A nanobody against a tetratricopeptide repeat protein from Oceanithermus

The target, an Oceanithermus sp. tetratricopeptide repeat protein or one domain of it: MSEPKEYLERAFALDRRGREAEAIVFYTKALALGLEGEDRKDALVCLASSYRNVGEPDRARSVLEKARREFGNDPVVEAFFALVLHDLGEGARALRVLGRAFLDSCADERLEPYRETLRRKFRALTRCRSC

The starting nanobody (VHH): QVQLVETGGGLVQPGGSLRLSCAASGFTLDRGLSGWARQVPGKGLEWVSYILNEKYIYYQDSVKGRFTISRDNAKSTVYLQMNSLKPEDTAVYYCATLYFDDETFDIFLSWGQGTQVTVSS

The site was mostly helical. Target A21, I24, V25, Y51 and V54 offered largely nonpolar surface, as did target T28, L31, A32 and L44. The charged groups included target E22 and E56, and the basic target R19, K29, R59 and K66. Numbering is sequential along each chain and follows no antibody scheme, and residues not marked as the target's belong to the binder. All structures and outcomes were computed, not measured.

1. The first mutant combined F100V and D102E in CDR3. F100 had rested on target I24 and V25, its backbone hydrogen-bonded to target R59. D102 had touched target Y51 and V63, hydrogen-bonding to the tyrosine, and formed a salt bridge with target R59. Swapping in the pair gave a stronger predicted binder than the start, and both edits were kept. V100 met target I24 and T28, while E102 lost the hydrogen bond but kept the bridge and lay against the arginine. In CDR2, Y50 gained contact with target A21 and E22. The longer acid may have fitted better, but neither edit was tested alone.

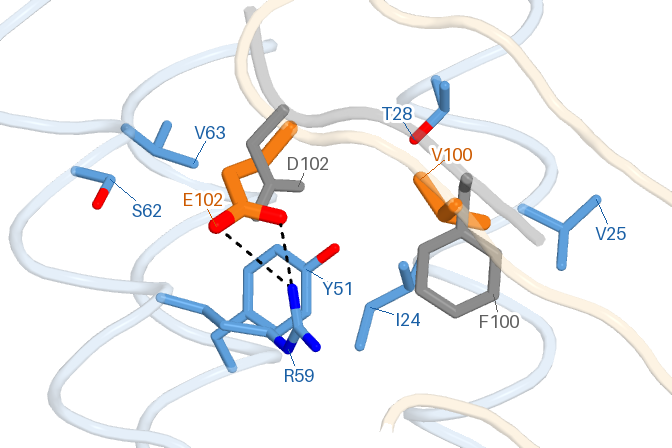
D102E and F100V near target I24, T28, Y51 and R59, with old side chains gray, new ones orange and target residues blue. Dashes in these pictures mark polar contacts in a single prediction; the text follows the consensus of the predictions, so the two can differ.

2. E102N and E103N replaced neighboring acids with neutral amides. E102 had paired with target R59, and the backbone of E103 had hydrogen-bonded to target K66. This mutant was predicted to bind far less tightly than the best design so far. N102 hydrogen-bonded to target Y51 but had no salt bridge, and N103 only grazed target S62 and K66. Removing negative charge beside basic residues was the likely cost.

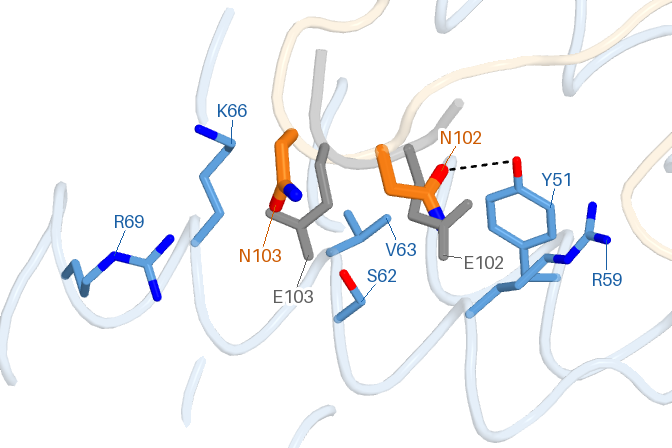
E102N and E103N near target Y51, R59, S62 and K66.

3. Y50F came with L98E in CDR3. Y50 had lain against target A21 and E22, hydrogen-bonding to the latter, and L98 had touched target V25. In the prediction, the mutant fell far short of the best design so far. It could not be placed reliably on the target, so no contacts explained the result. Either the missing hydroxyl or a charge beside valine could have contributed.

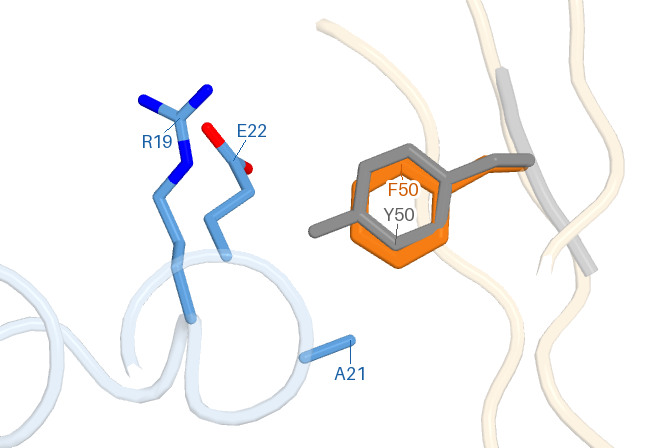
Y50F laid onto the earlier design's pose, near target R19, A21 and E22.

4. L52F enlarged a CDR2 residue that had touched only target V54. Predicted binding stayed about level, and the edit was not retained. The ring spread over target A21, I24, V54 and E56, while Y56 lost a hydrogen bond to the backbone of target A21. Gain and loss may have offset each other.

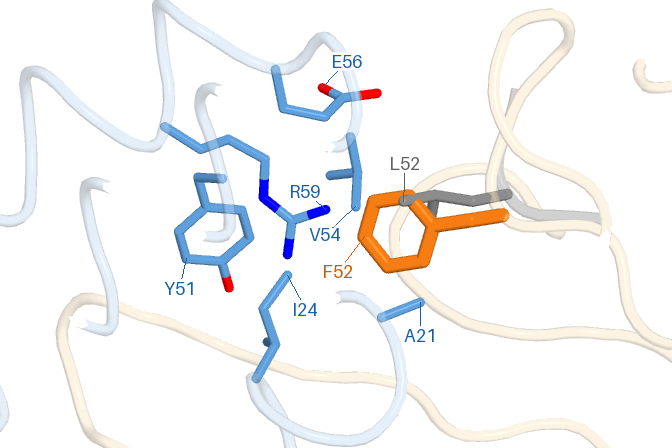
L52F near target A21, I24, V54 and E56.

5. L109E altered a CDR3 residue that had made no lasting contact with the target. The swap left a stronger predicted binder and was carried forward. E109 had no steady partner in this model either, so direct contacts did not explain the gain. Longer-range attraction to basic residues such as target K29 was one possibility.

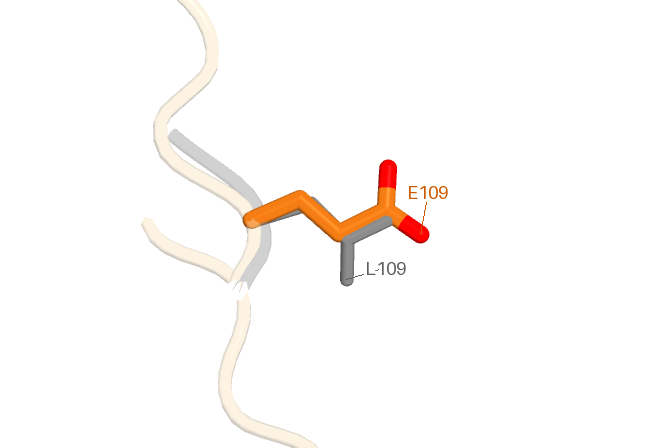
L109E, with no target residue close enough to be drawn.

6. S34T, L52F, I57K and L98F were made together. S34 in CDR1 and I57 in CDR2 had lacked steady target contacts, whereas L52 had touched target V54 and L98 target V25. The mutant was predicted to bind more tightly than the best design so far, and all four edits were kept. F52 covered target A21, I24, Y51, V54 and E56, F98 stayed on target V25, and T34 and K57 remained unengaged. I107 also reached target V25, and R31 settled against target R59. Broader nonpolar contact plausibly helped, although L52F alone had brought no gain.

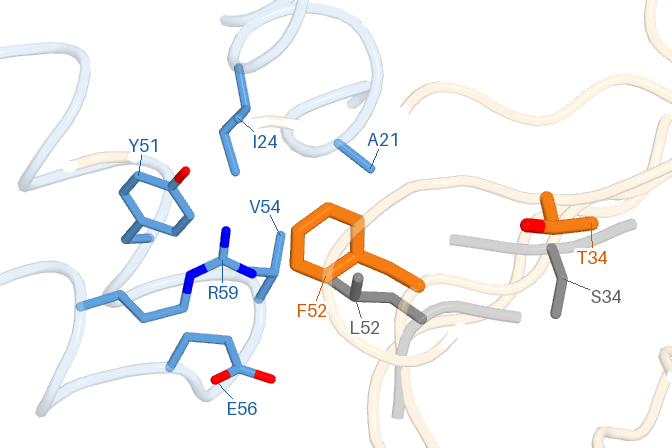
L52F and S34T, with target A21, I24, Y51 and V54.

7. Y50S and F52I removed two aromatic rings from CDR2. Y50 had engaged target A21 and E22, and F52 the patch around target I24, Y51 and V54. The modelled binder greatly underperformed the best design so far. Its pose shifted, with S50 only brushing target V25 and I52 no longer reaching target I24 or Y51. The smaller side chains probably left this part of the interface poorly filled.

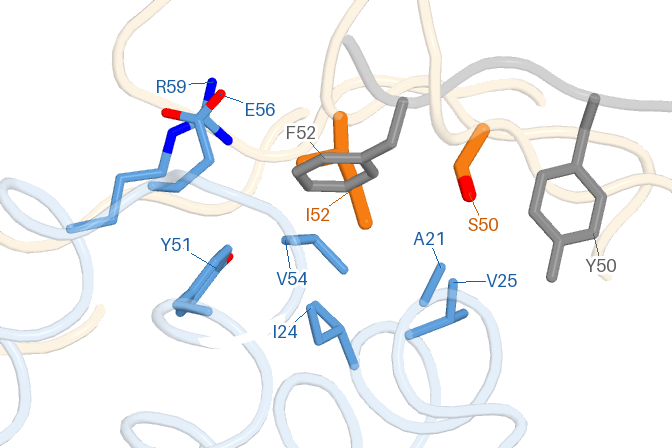
F52I and Y50S near target A21, I24, V25 and V54.

8. This mutant carried F52K, E103Y, F105L and D106R. F52 had covered the patch around target V54, and E103 had hydrogen-bonded to target S62 and K66. F105 had lain against target L31, A32, L44 and K66, while D106 had skimmed target T28. Predicted binding dropped sharply. K52 formed a salt bridge with target E56 but sat near the positive target R59. Y103 and R106 had no steady partners, and L105 missed target L44 and K66. Lost aromatic surface and added positive charge may both have outweighed the new bridge.

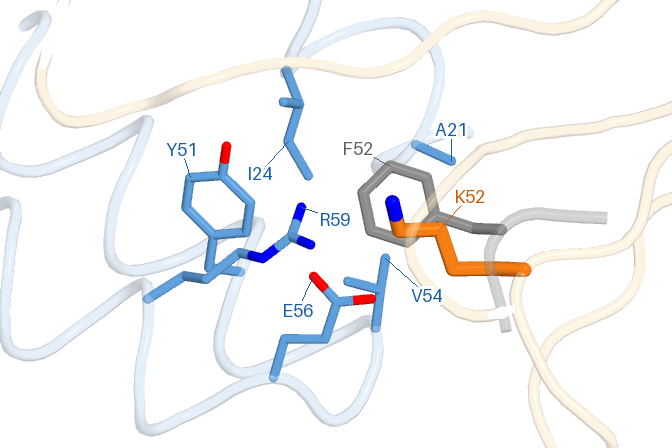
F52K near target V54, E56 and R59.

9. G32H in CDR1 was paired with F105D. G32 had made only glancing contact with target R59, and F105 had occupied the patch around target L31, A32 and L44. The swaps produced a far weaker predicted binder, with no dependable pose to inspect. Aspartate is costly to strip of water and probably suited that oily patch poorly, although crowding by histidine could not be excluded.

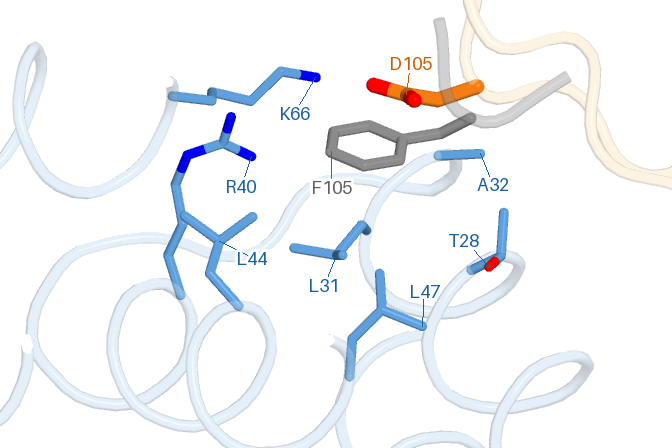
F105D, with target L31, A32, L44 and K66.

10. F98I exchanged the ring resting on target V25 for a branched aliphatic group. The mutant was predicted to bind about as tightly as the best design so far, and F98 stayed. I98 touched the same valine, suggesting that nonpolar contact sufficed here without a ring.

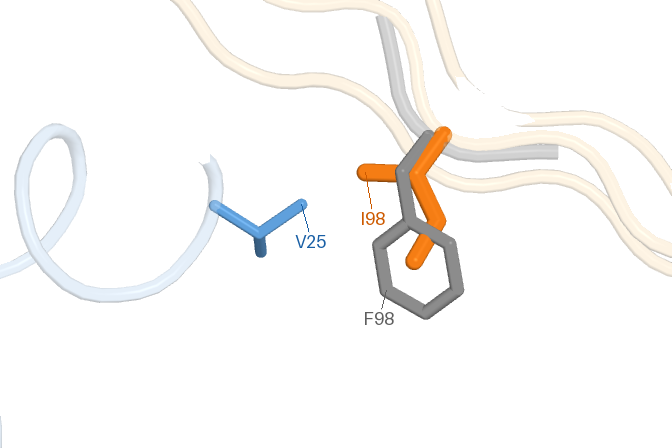
F98I beside target V25.

11. Y50R replaced the tyrosine that had touched target A21 and hydrogen-bonded to target E22. In the prediction, this binder underperformed the best design so far. R50 formed a salt bridge with target E22, but the ring's close contacts disappeared and Y58 lost touch with target R19. An ion pair competing with water apparently did not repay the lost packing.

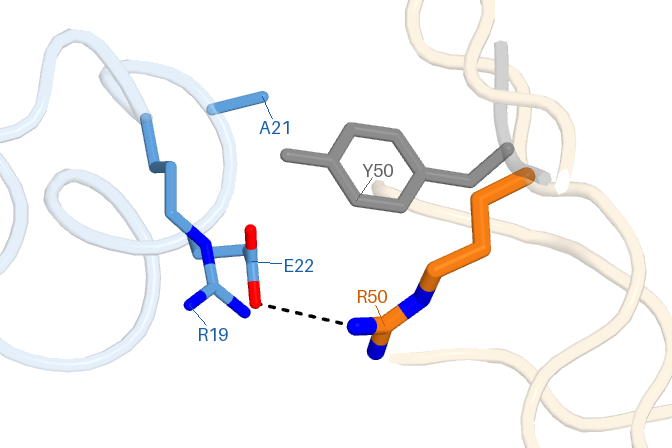
Y50R near target R19, A21 and E22.

12. E102D and I107S shortened two CDR3 side chains. E102 had lain along target Y51, R59 and V63, and I107 across target V25, T28 and K29. Computed binding fell steeply. D102 kept the salt bridge to target R59 and hydrogen-bonded to target Y51 but lost target V63, while S107 scarcely reached target T28. Since the charge pair survived, lost nonpolar contact at either or both positions was the likelier cause.

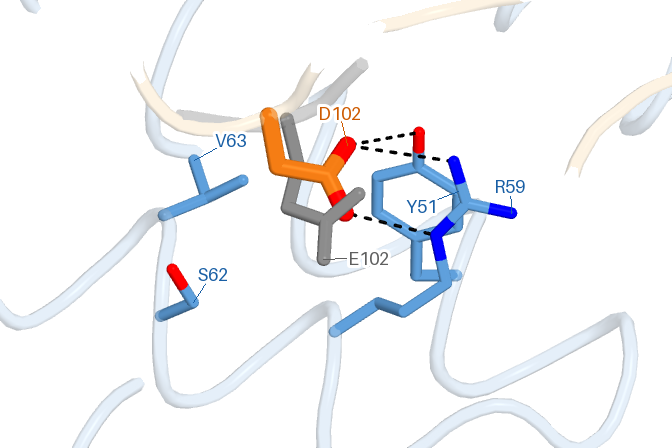
E102D near target Y51, R59 and V63.

13. Y50W put a larger ring where tyrosine had met target A21 and E22. The swap left a weaker predicted binder than the best design so far. W50 still touched both residues, but the hydrogen bond to target E22 was gone, as was the contact of Y58 with target R19. Aromatic bulk alone seemed unable to replace tyrosine's shape and hydroxyl.

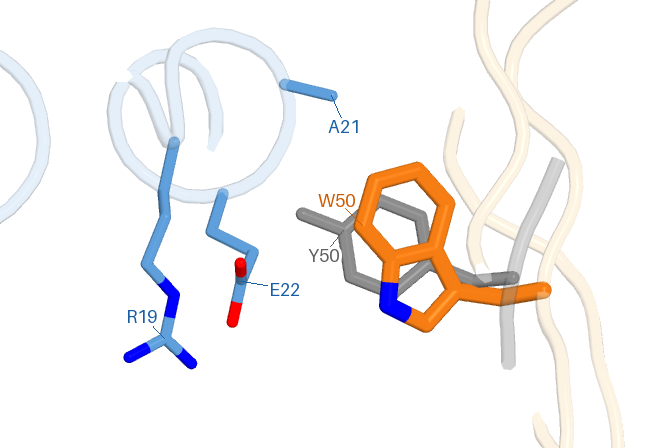
Y50W near target R19, A21 and E22.

14. Y50W was next combined with F52I. Y50 had hydrogen-bonded to target E22, and F52 had spanned target A21, I24, Y51, V54 and E56. The mutant was expected to bind less tightly than the best design so far. The binder shifted, bringing W50 onto target V25, I52 onto target I24 and V25, and L33 onto target I24 and T28. These new contacts apparently failed to make up for the original CDR2 arrangement.

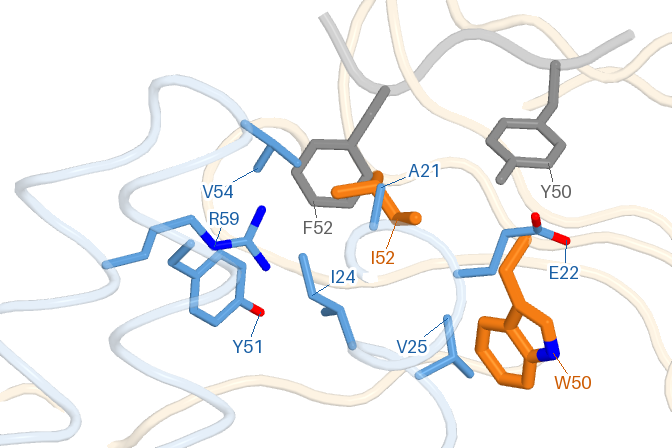
F52I and Y50W near target A21, E22, I24 and V25.

15. E102Y replaced the acid that had paired with target R59 and touched target Y51 and V63. The modelled binder fell short of the best design so far. Y102 lay against target Y51, R59 and S62 without a salt bridge, and the V100 backbone lost a hydrogen bond to target R59. This single edit suggested that the arginine was better served by a carboxylate than by a neutral ring.

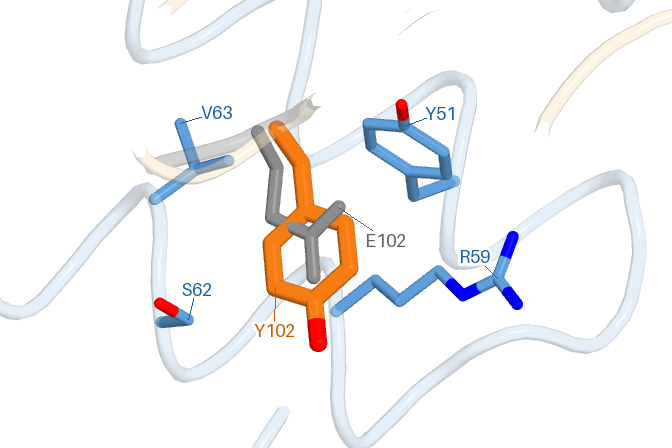
E102Y near target Y51, R59 and S62.

16. F52L restored the starting leucine where phenylalanine had covered target A21, I24, Y51, V54 and E56. Predicted binding went down greatly. L52 reached only target V54, and I107 lost target V25. The same exchange in the other direction had been neutral in mutant 4, so the ring's value probably depended on the other edits adopted since.

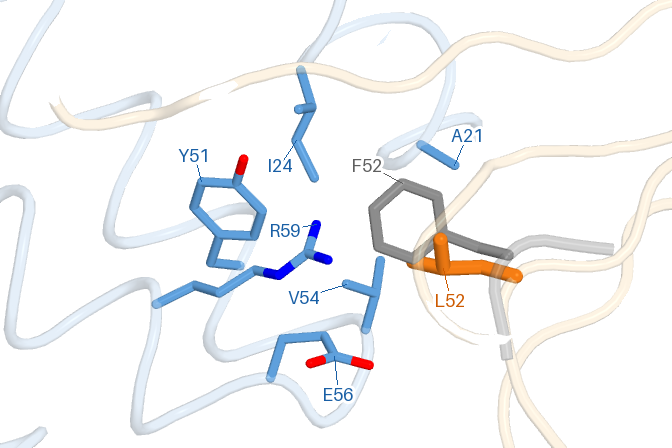
F52L near target A21, I24, Y51 and V54.

17. F98Q came with D106E. F98 had rested on target V25, and D106 had only brushed target T28. Swapping in both gave a weaker predicted binder than the best design so far. Q98 and E106 kept those same contacts, but F52 lost target I24, I107 lost target V25, and R31 no longer lay against target R59. A polar amide may have loosened the nonpolar cluster, though its effect was not separated from that of D106E.

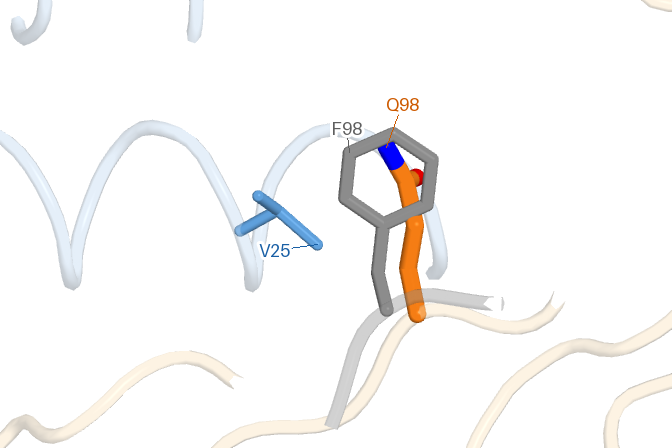
F98Q beside target V25.

The best design overall was mutant 6, which carried S34T, L52F, I57K, L98F, F100V, D102E and L109E. It was predicted to bind far better than the start, and its interface was modelled with confidence.

Its sequence: QVQLVETGGGLVQPGGSLRLSCAASGFTLDRGLTGWARQVPGKGLEWVSYIFNEKYKYYQDSVKGRFTISRDNAKSTVYLQMNSLKPEDTAVYYCATFYVDEETFDIFESWGQGTQVTVSS

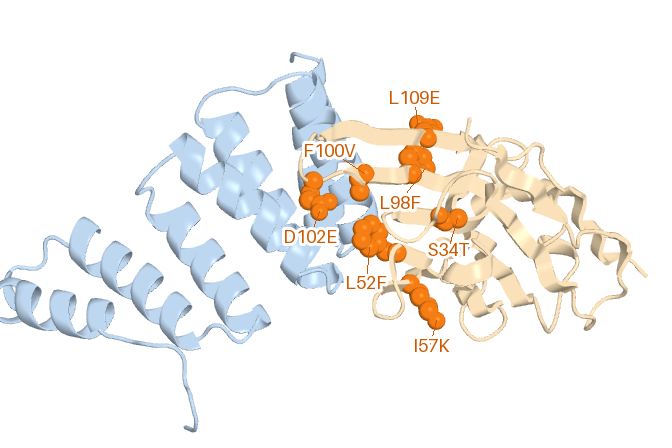
The final complex, with the target pale blue, the binder pale orange and side chains that differ from the start as orange spheres.

In CDR2, the predictions favored two aromatic residues. Tyrosine at position 50 both covered target A21 and hydrogen-bonded to target E22, and neither arginine nor tryptophan matched it. Phenylalanine at 52, alongside the other retained edits, spanned the patch around target I24, Y51 and V54. N53 and Y56 added hydrogen bonds to the target's loops but were never varied.

In CDR3, the predictions favored nonpolar side chains against the helical surface: phenylalanine or isoleucine at 98, valine at 100, phenylalanine at 105 and isoleucine at 107. They also favored acids near the target's basic residues. E102 paired with target R59, E103 sat by target S62 and K66, and in the final model E109 formed a salt bridge with target K29. The evidence for positions 100, 103, 105 and 107 came only from combined edits.

The changes to avoid, by these predictions, were shrinking the CDR2 rings, removing the charge at 102, and placing polar or charged groups on the nonpolar patches, even where they offered a new salt bridge.